User: Which surface of the divalent-cation tolerance protein CutA, from Alphaproteobacteria, does this nanobody cover?

Target: MTEALRLLYVTTADAEEARSIGRAAVEAGLAACANVLPAMTSIYRWQGAVEEAGEAVLILKTRAALVAAATDLIRERHSYDLPCVVALPIVGGNRGFLDWIVAETGPRDAR

Starting nanobody: QVQLQESGGGLVQAGGSLRLSCTTSGLGFGRYVISWFRQAPGEEREFVGAIGVYTGKTDYADSVKGRFTISRDNAKNTFYLQMNSLKTEDTAVYYCAAGLKRYRGDPEKMLYWGQGTQVTVSS

Model: Mainly the target's loop from Ser79 to Leu82, with the strand residues Tyr44 and Trp46 and nearby Gln47. All three CDRs meet that loop, while framework residues reach Trp46 and Gln47. Structures and outcomes here are computational predictions of the interface, not measurements. Numbering is sequential along each chain. Each mutant alters the nanobody and is compared with the reference, the best design so far.

User: Is the p.Arg31Glu mutant predicted to bind more weakly or more strongly than the reference?

Model: Much more weakly, most likely. Arg31 in CDR1 packs against and hydrogen-bonds to target Tyr80, while its backbone pairs with target Asp81. The mutant cannot be placed reliably, but a shorter, negative side chain plausibly suits this spot near Asp81 poorly.

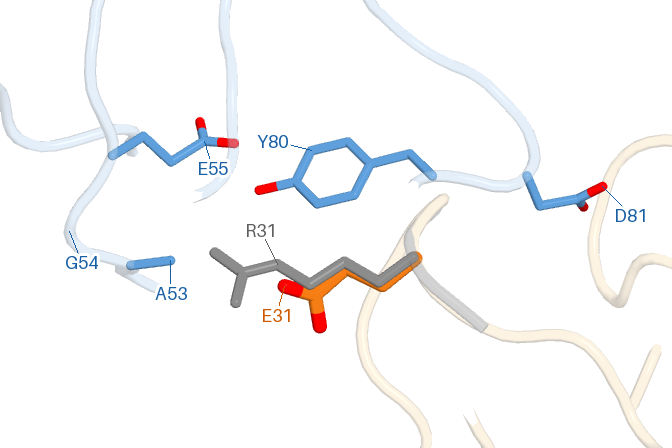
p.Arg31Glu by target Glu55, Tyr80 and Asp81, with the old side chain gray, the new one orange and target residues blue. These views use one predicted model apiece and draw its polar contacts as dashes; the text goes by what most predictions agree on, which may be fewer bonds.

User: Does p.Gly52Tyr weaken or strengthen the modelled association?

Model: It is predicted to weaken it greatly. Gly52 in CDR2 only grazes target Asp81. There may be no room for a ring, though the mutant's placement is too uncertain to say.

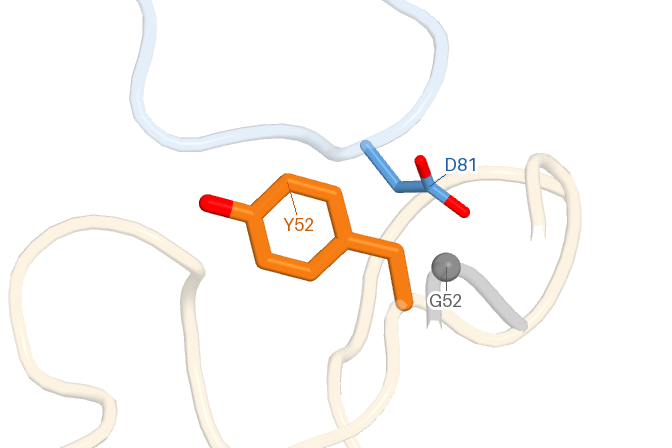
p.Gly52Tyr by target Asp81.

User: Is p.Arg102Gln expected to strengthen binding?

Model: No, predicted binding gets weaker. Arg102 in CDR3 rests against target Ser79. Its length or charge may matter, but no dependable model of the mutant complex emerges.

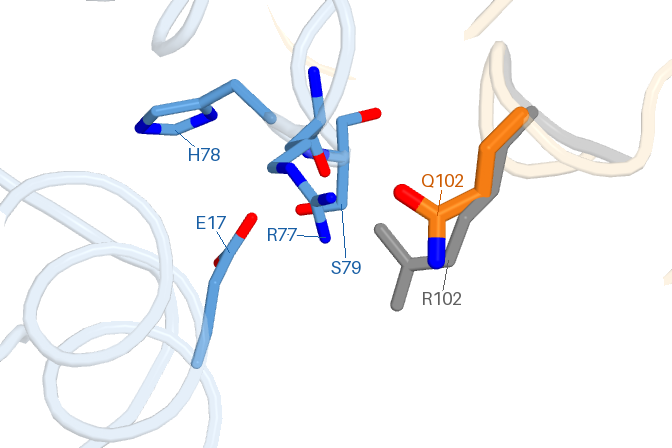
p.Arg102Gln by target Glu17, Arg77, His78 and Ser79.

User: I'm thinking about p.Thr55Ser. Worth it?

Model: Probably not; binding is predicted to fall. Serine keeps this CDR2 residue's hydrogen bonds to target Asp81 but loses its packing on Asp81 and Leu82, suggesting that threonine's methyl group matters. Two framework contacts, with target Trp46 and Gln47, also disappear.

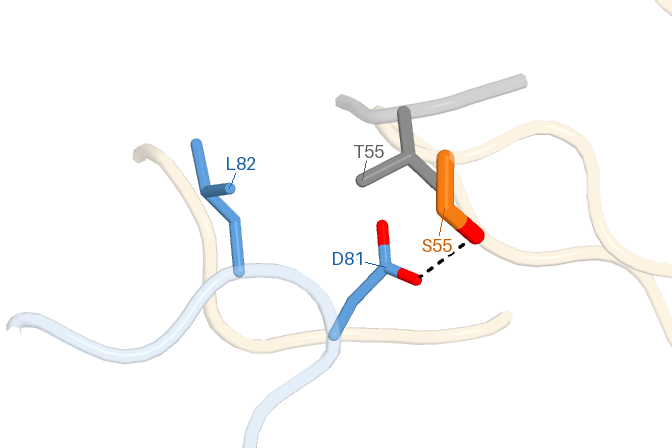
p.Thr55Ser by target Asp81 and Leu82.

User: Is p.Gly52Arg deleterious to computed binding?

Model: Yes, severely so in the prediction. Arginine might seem a natural partner for target Asp81, which glycine just brushes, but the complex becomes uncertain. As with tyrosine, bulk is a possible cause.

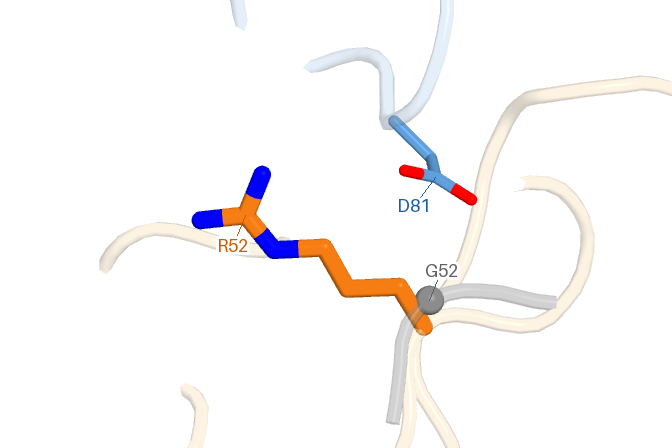
p.Gly52Arg by target Asp81.

User: Which better describes the prediction for p.Gly30Met with p.Tyr32Lys: a stronger binder or a weaker one?

Model: A far weaker one, as modelled. In CDR1, Gly30 makes backbone hydrogen bonds with target Asp81 and Leu82, while Tyr32 hardly meets Asp81. The mutant has no trustworthy placement, and neither mutation can be singled out.

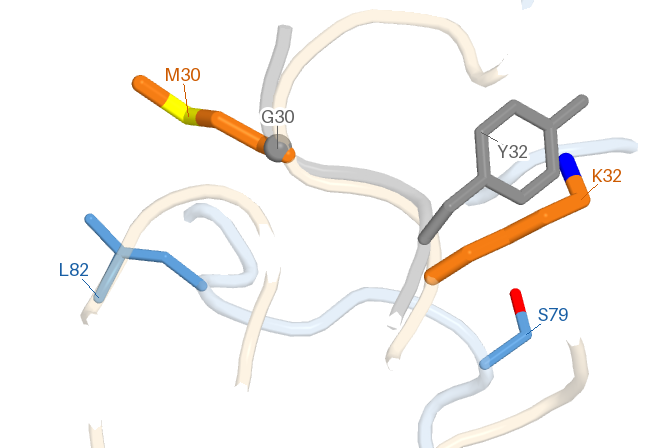
p.Gly30Met and p.Tyr32Lys by target Ser79 and Leu82.

User: Would the p.Leu100Tyr mutant be expected to bind more weakly or more strongly?

Model: More strongly, most likely. Leu100 in CDR3 lies against target Ser79; tyrosine covers both Ser79 and Tyr80, perhaps helped by its broad ring. The binder's Arg31 also gains a hydrogen bond to the backbone of target Gly54. This mutant becomes the reference.

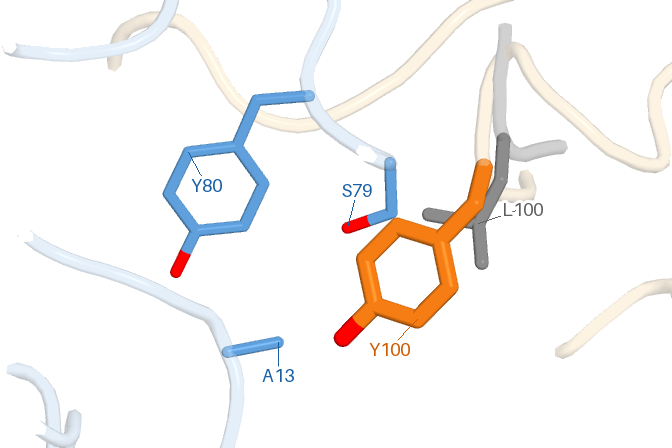
p.Leu100Tyr by target Ala13, Ser79 and Tyr80.

User: Do p.Gly30Tyr and p.Gly52Lys together weaken or strengthen the modelled association?

Model: They are predicted to weaken it sharply. Both put large side chains where glycines meet target Asp81, with Gly30 also bonding to target Leu82. The mutant's position is unresolved, and the pair alone cannot show which mutation is responsible.

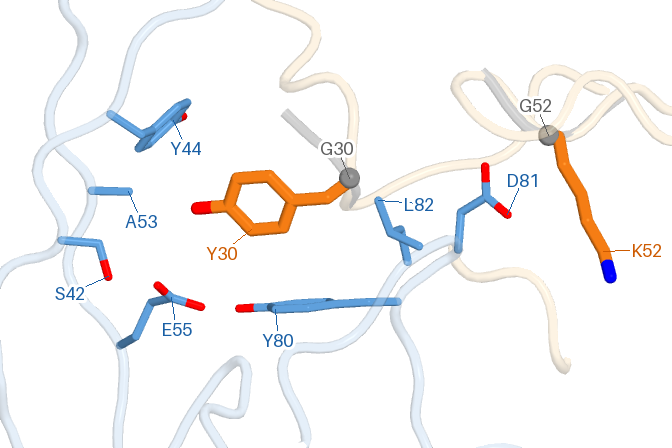
p.Gly30Tyr and p.Gly52Lys by target Tyr44, Glu55, Tyr80, Asp81 and Leu82.

User: Does p.Arg31Ser strengthen predicted binding?

Model: No, it is expected to weaken it. In the reference, Arg31 forms a salt bridge with target Glu55 and hydrogen bonds with target Gly54, Tyr80 and Asp81. Serine keeps only the packing on Tyr80, apparently too short to span that network.

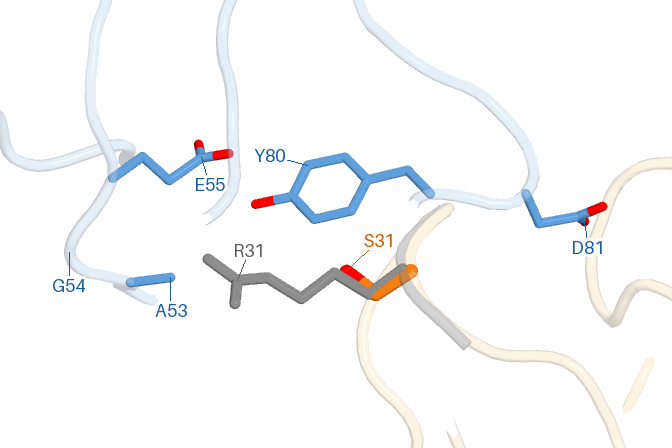
p.Arg31Ser by target Gly54, Glu55, Tyr80 and Asp81.

User: Is p.Gly52Lys worth it on its own?

Model: Probably not; a large drop in binding is predicted. Lysine packs against target Asp81 without forming a salt bridge, and the binder's Arg31 loses its bond to target Gly54. Three large replacements now suggest that this position needs to stay small. This mutation could also account for the result of its pairing with p.Gly30Tyr.

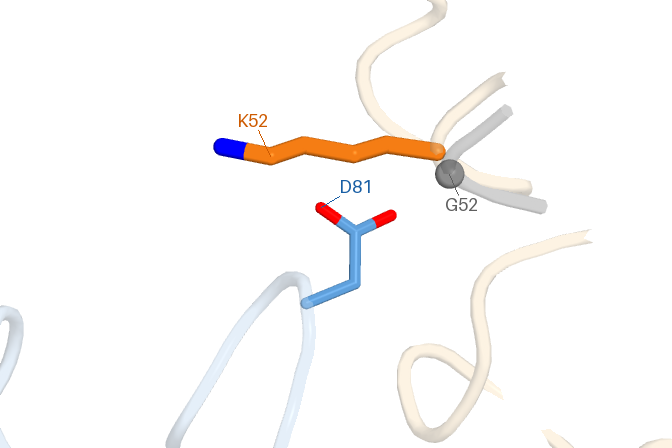
p.Gly52Lys by target Asp81.

User: Is p.Phe29Tyr with p.Arg31Asn deleterious?

Model: Yes, according to the prediction. In CDR1, Tyr29 keeps phenylalanine's packing on target Tyr44 and Trp46 but loses Leu82, while Asn31 retains only packing on target Tyr80. New contacts elsewhere, including a salt bridge from binder Arg102 to target Glu17, do not appear to compensate.

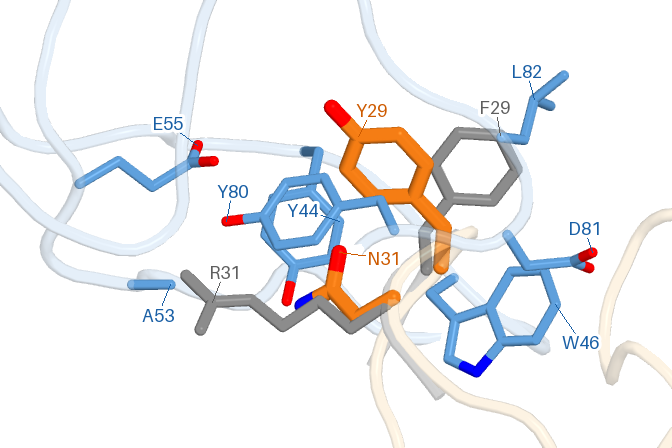
p.Phe29Tyr and p.Arg31Asn by target Tyr44, Trp46, Glu55, Tyr80 and Leu82.

User: Is the p.Thr55Phe mutant modelled as a stronger binder or a weaker one?

Model: A much weaker one, by prediction. Phenylalanine still packs on target Asp81 and Leu82 and keeps the backbone bond to Asp81, but it has no hydroxyl for the side-chain bond. Binder Lys101 also loses its packing on target Tyr80. The missing hydroxyl and added bulk may both count.

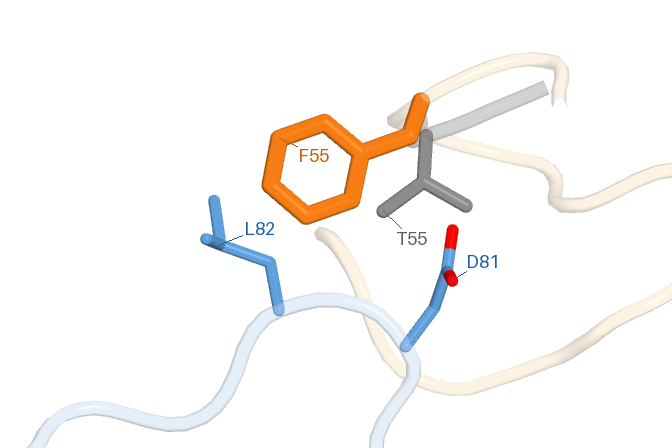
p.Thr55Phe by target Asp81 and Leu82.

User: Is the p.Phe29Arg mutant predicted to bind more weakly or more strongly?

Model: More weakly, most likely. Arginine still lies against target Tyr44 and Trp46 but, like tyrosine, misses Leu82. This largely hydrophobic patch seems to prefer a nonpolar ring.

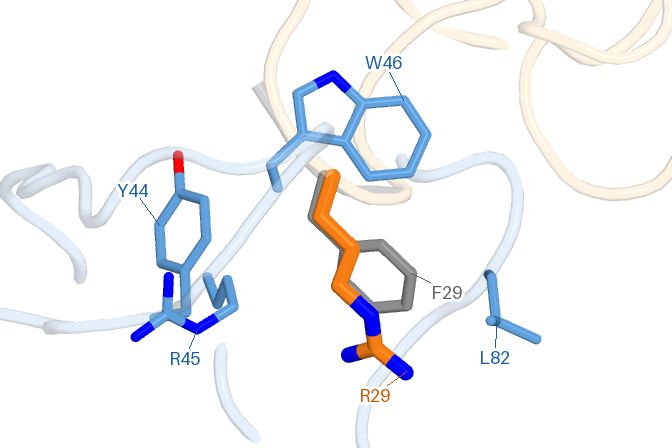
p.Phe29Arg by target Tyr44, Trp46 and Leu82.

User: Does p.Thr55Arg weaken or strengthen the computed association?

Model: It weakens it greatly in the model. Packing and the backbone bond remain, but the side-chain hydrogen bond to target Asp81 goes, and a positive charge arrives near target Arg75. Both replacements lacking the hydroxyl fare worse than serine did, which points to that bond's importance.

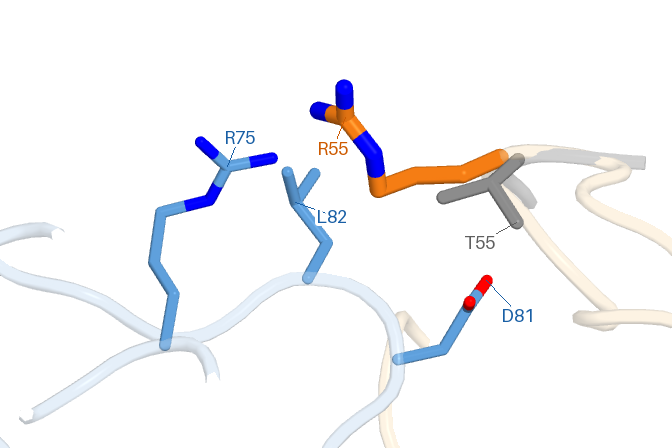
p.Thr55Arg by target Arg75, Asp81 and Leu82.

User: Is p.Arg31Asn alone expected to strengthen binding?

Model: No, computed binding gets weaker. Like serine, asparagine packs on target Tyr80 but gives up arginine's salt bridge and hydrogen bonds, and binder Lys101 loses its packing on Tyr80. This mutation suffices for a loss, so the role of p.Phe29Tyr in the earlier pair stays unclear.

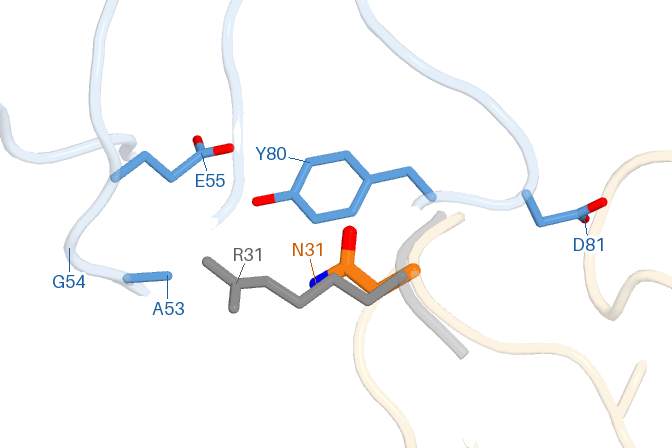
p.Arg31Asn by target Gly54, Glu55, Tyr80 and Asp81.

User: What about p.Gly28Pro? Worth it?

Model: Probably, yes. A gain in binding is predicted. Gly28's backbone bond to target Trp46 goes, and proline only skims target Tyr44, Trp46 and Glu51. However, binder Leu27 now bonds to Trp46, and binder Lys101 gains contacts with target His78 and Asp81. Proline may help by stiffening CDR1 in a useful shape. It joins Tyr100 in the reference.

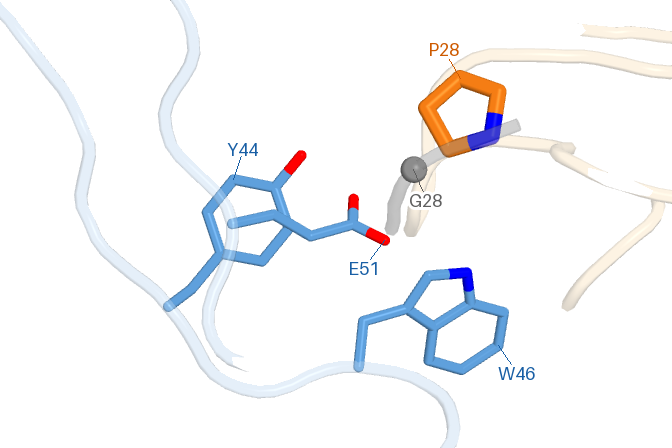
p.Gly28Pro by target Tyr44, Trp46 and Glu51.

User: Is the reversion p.Tyr100Leu deleterious?

Model: Yes, it is predicted to be. Leucine packs on target Ser79 and Tyr80 here, but lacks the contact tyrosine now makes with Ala13. Binder Arg31 and Lys101 each lose a hydrogen bond to the target's backbone, although Arg31 gains a salt bridge with target Glu55. Tyrosine's advantage may lie in its reach and in how it positions other residues.

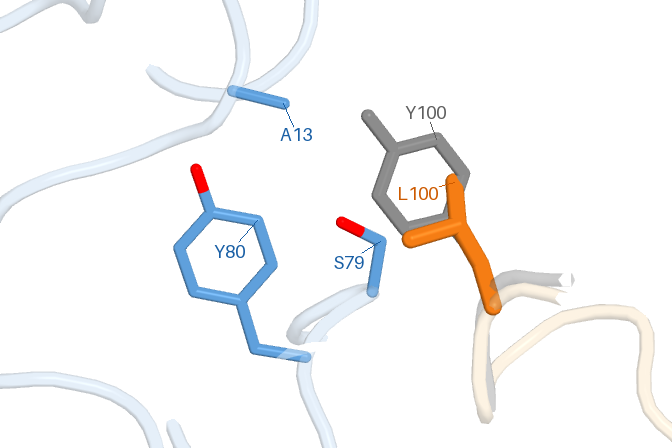
p.Tyr100Leu by target Ala13, Ser79 and Tyr80.

User: Is p.Gly30Arg with p.Lys101Arg expected to make a stronger binder or a weaker one?

Model: A stronger one, by prediction. Arg30 keeps glycine's backbone bonds and adds a salt bridge with target Glu55, packing on Tyr80, and hydrogen bonds to Thr11 and the Leu82 backbone. In CDR3, Arg101 keeps lysine's contacts, including bonds to the backbones of target Arg75, His78 and Tyr80, and adds one to Glu76. Arginine's branched tip suits such clusters of acceptors, though the two contributions cannot be separated. Both mutations are carried forward.

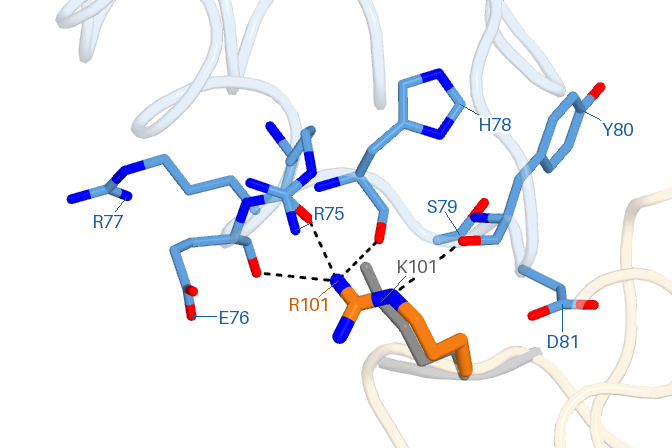
p.Lys101Arg by target Arg75, Glu76, His78, Ser79, Tyr80 and Asp81.

User: Which design is best overall?

Model: That last mutant, combining p.Gly28Pro, p.Gly30Arg, p.Leu100Tyr and p.Lys101Arg. It is predicted to bind far better than the starting nanobody, and its interface is modelled with confidence.

Final nanobody: QVQLQESGGGLVQAGGSLRLSCTTSGLPFRRYVISWFRQAPGEEREFVGAIGVYTGKTDYADSVKGRFTISRDNAKNTFYLQMNSLKTEDTAVYYCAAGYRRYRGDPEKMLYWGQGTQVTVSS

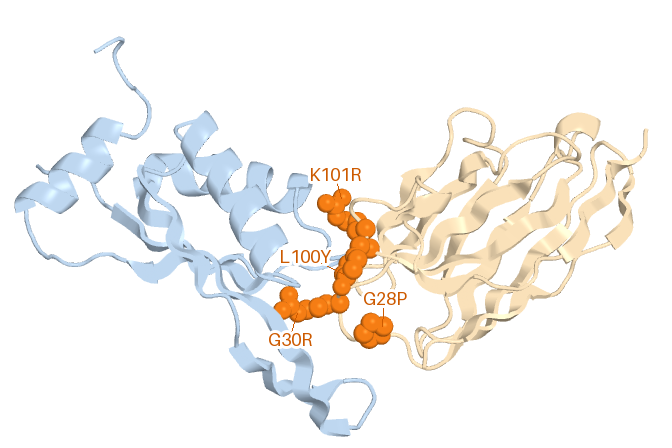
The whole final complex, with the target pale blue, the binder pale orange and side chains that differ from the start as orange spheres.

User: So what does this target want from a binder?

Model: The predictions favor a close hydrogen-bonding fit to the target's Ser79 to Leu82 loop, especially Asp81, which is held by the binder's backbone in CDR1 and CDR2 and by Thr55's hydroxyl. They favor arginine at binder position 31, reaching across target Tyr80 toward Gly54 and Glu55, and arginines at 30 and 101 as a pair, facing Glu55 and the backbone from Arg75 onward. Arginine also beats glutamine at 102.

For packing, they favor binder Phe29 on target Tyr44 and Trp46, alongside Tyr54 from CDR2 on Trp46 and Leu82, and binder Tyr100 across target Ala13, Ser79 and Tyr80. Proline suits binder position 28, probably by shaping the loop.

In the binder, they argue against large side chains at 52, shorter or acidic ones at 31, arginine at 29, and trading away either the hydroxyl or the methyl of Thr55. Positive charge appears useful only where it has room and suitable partners.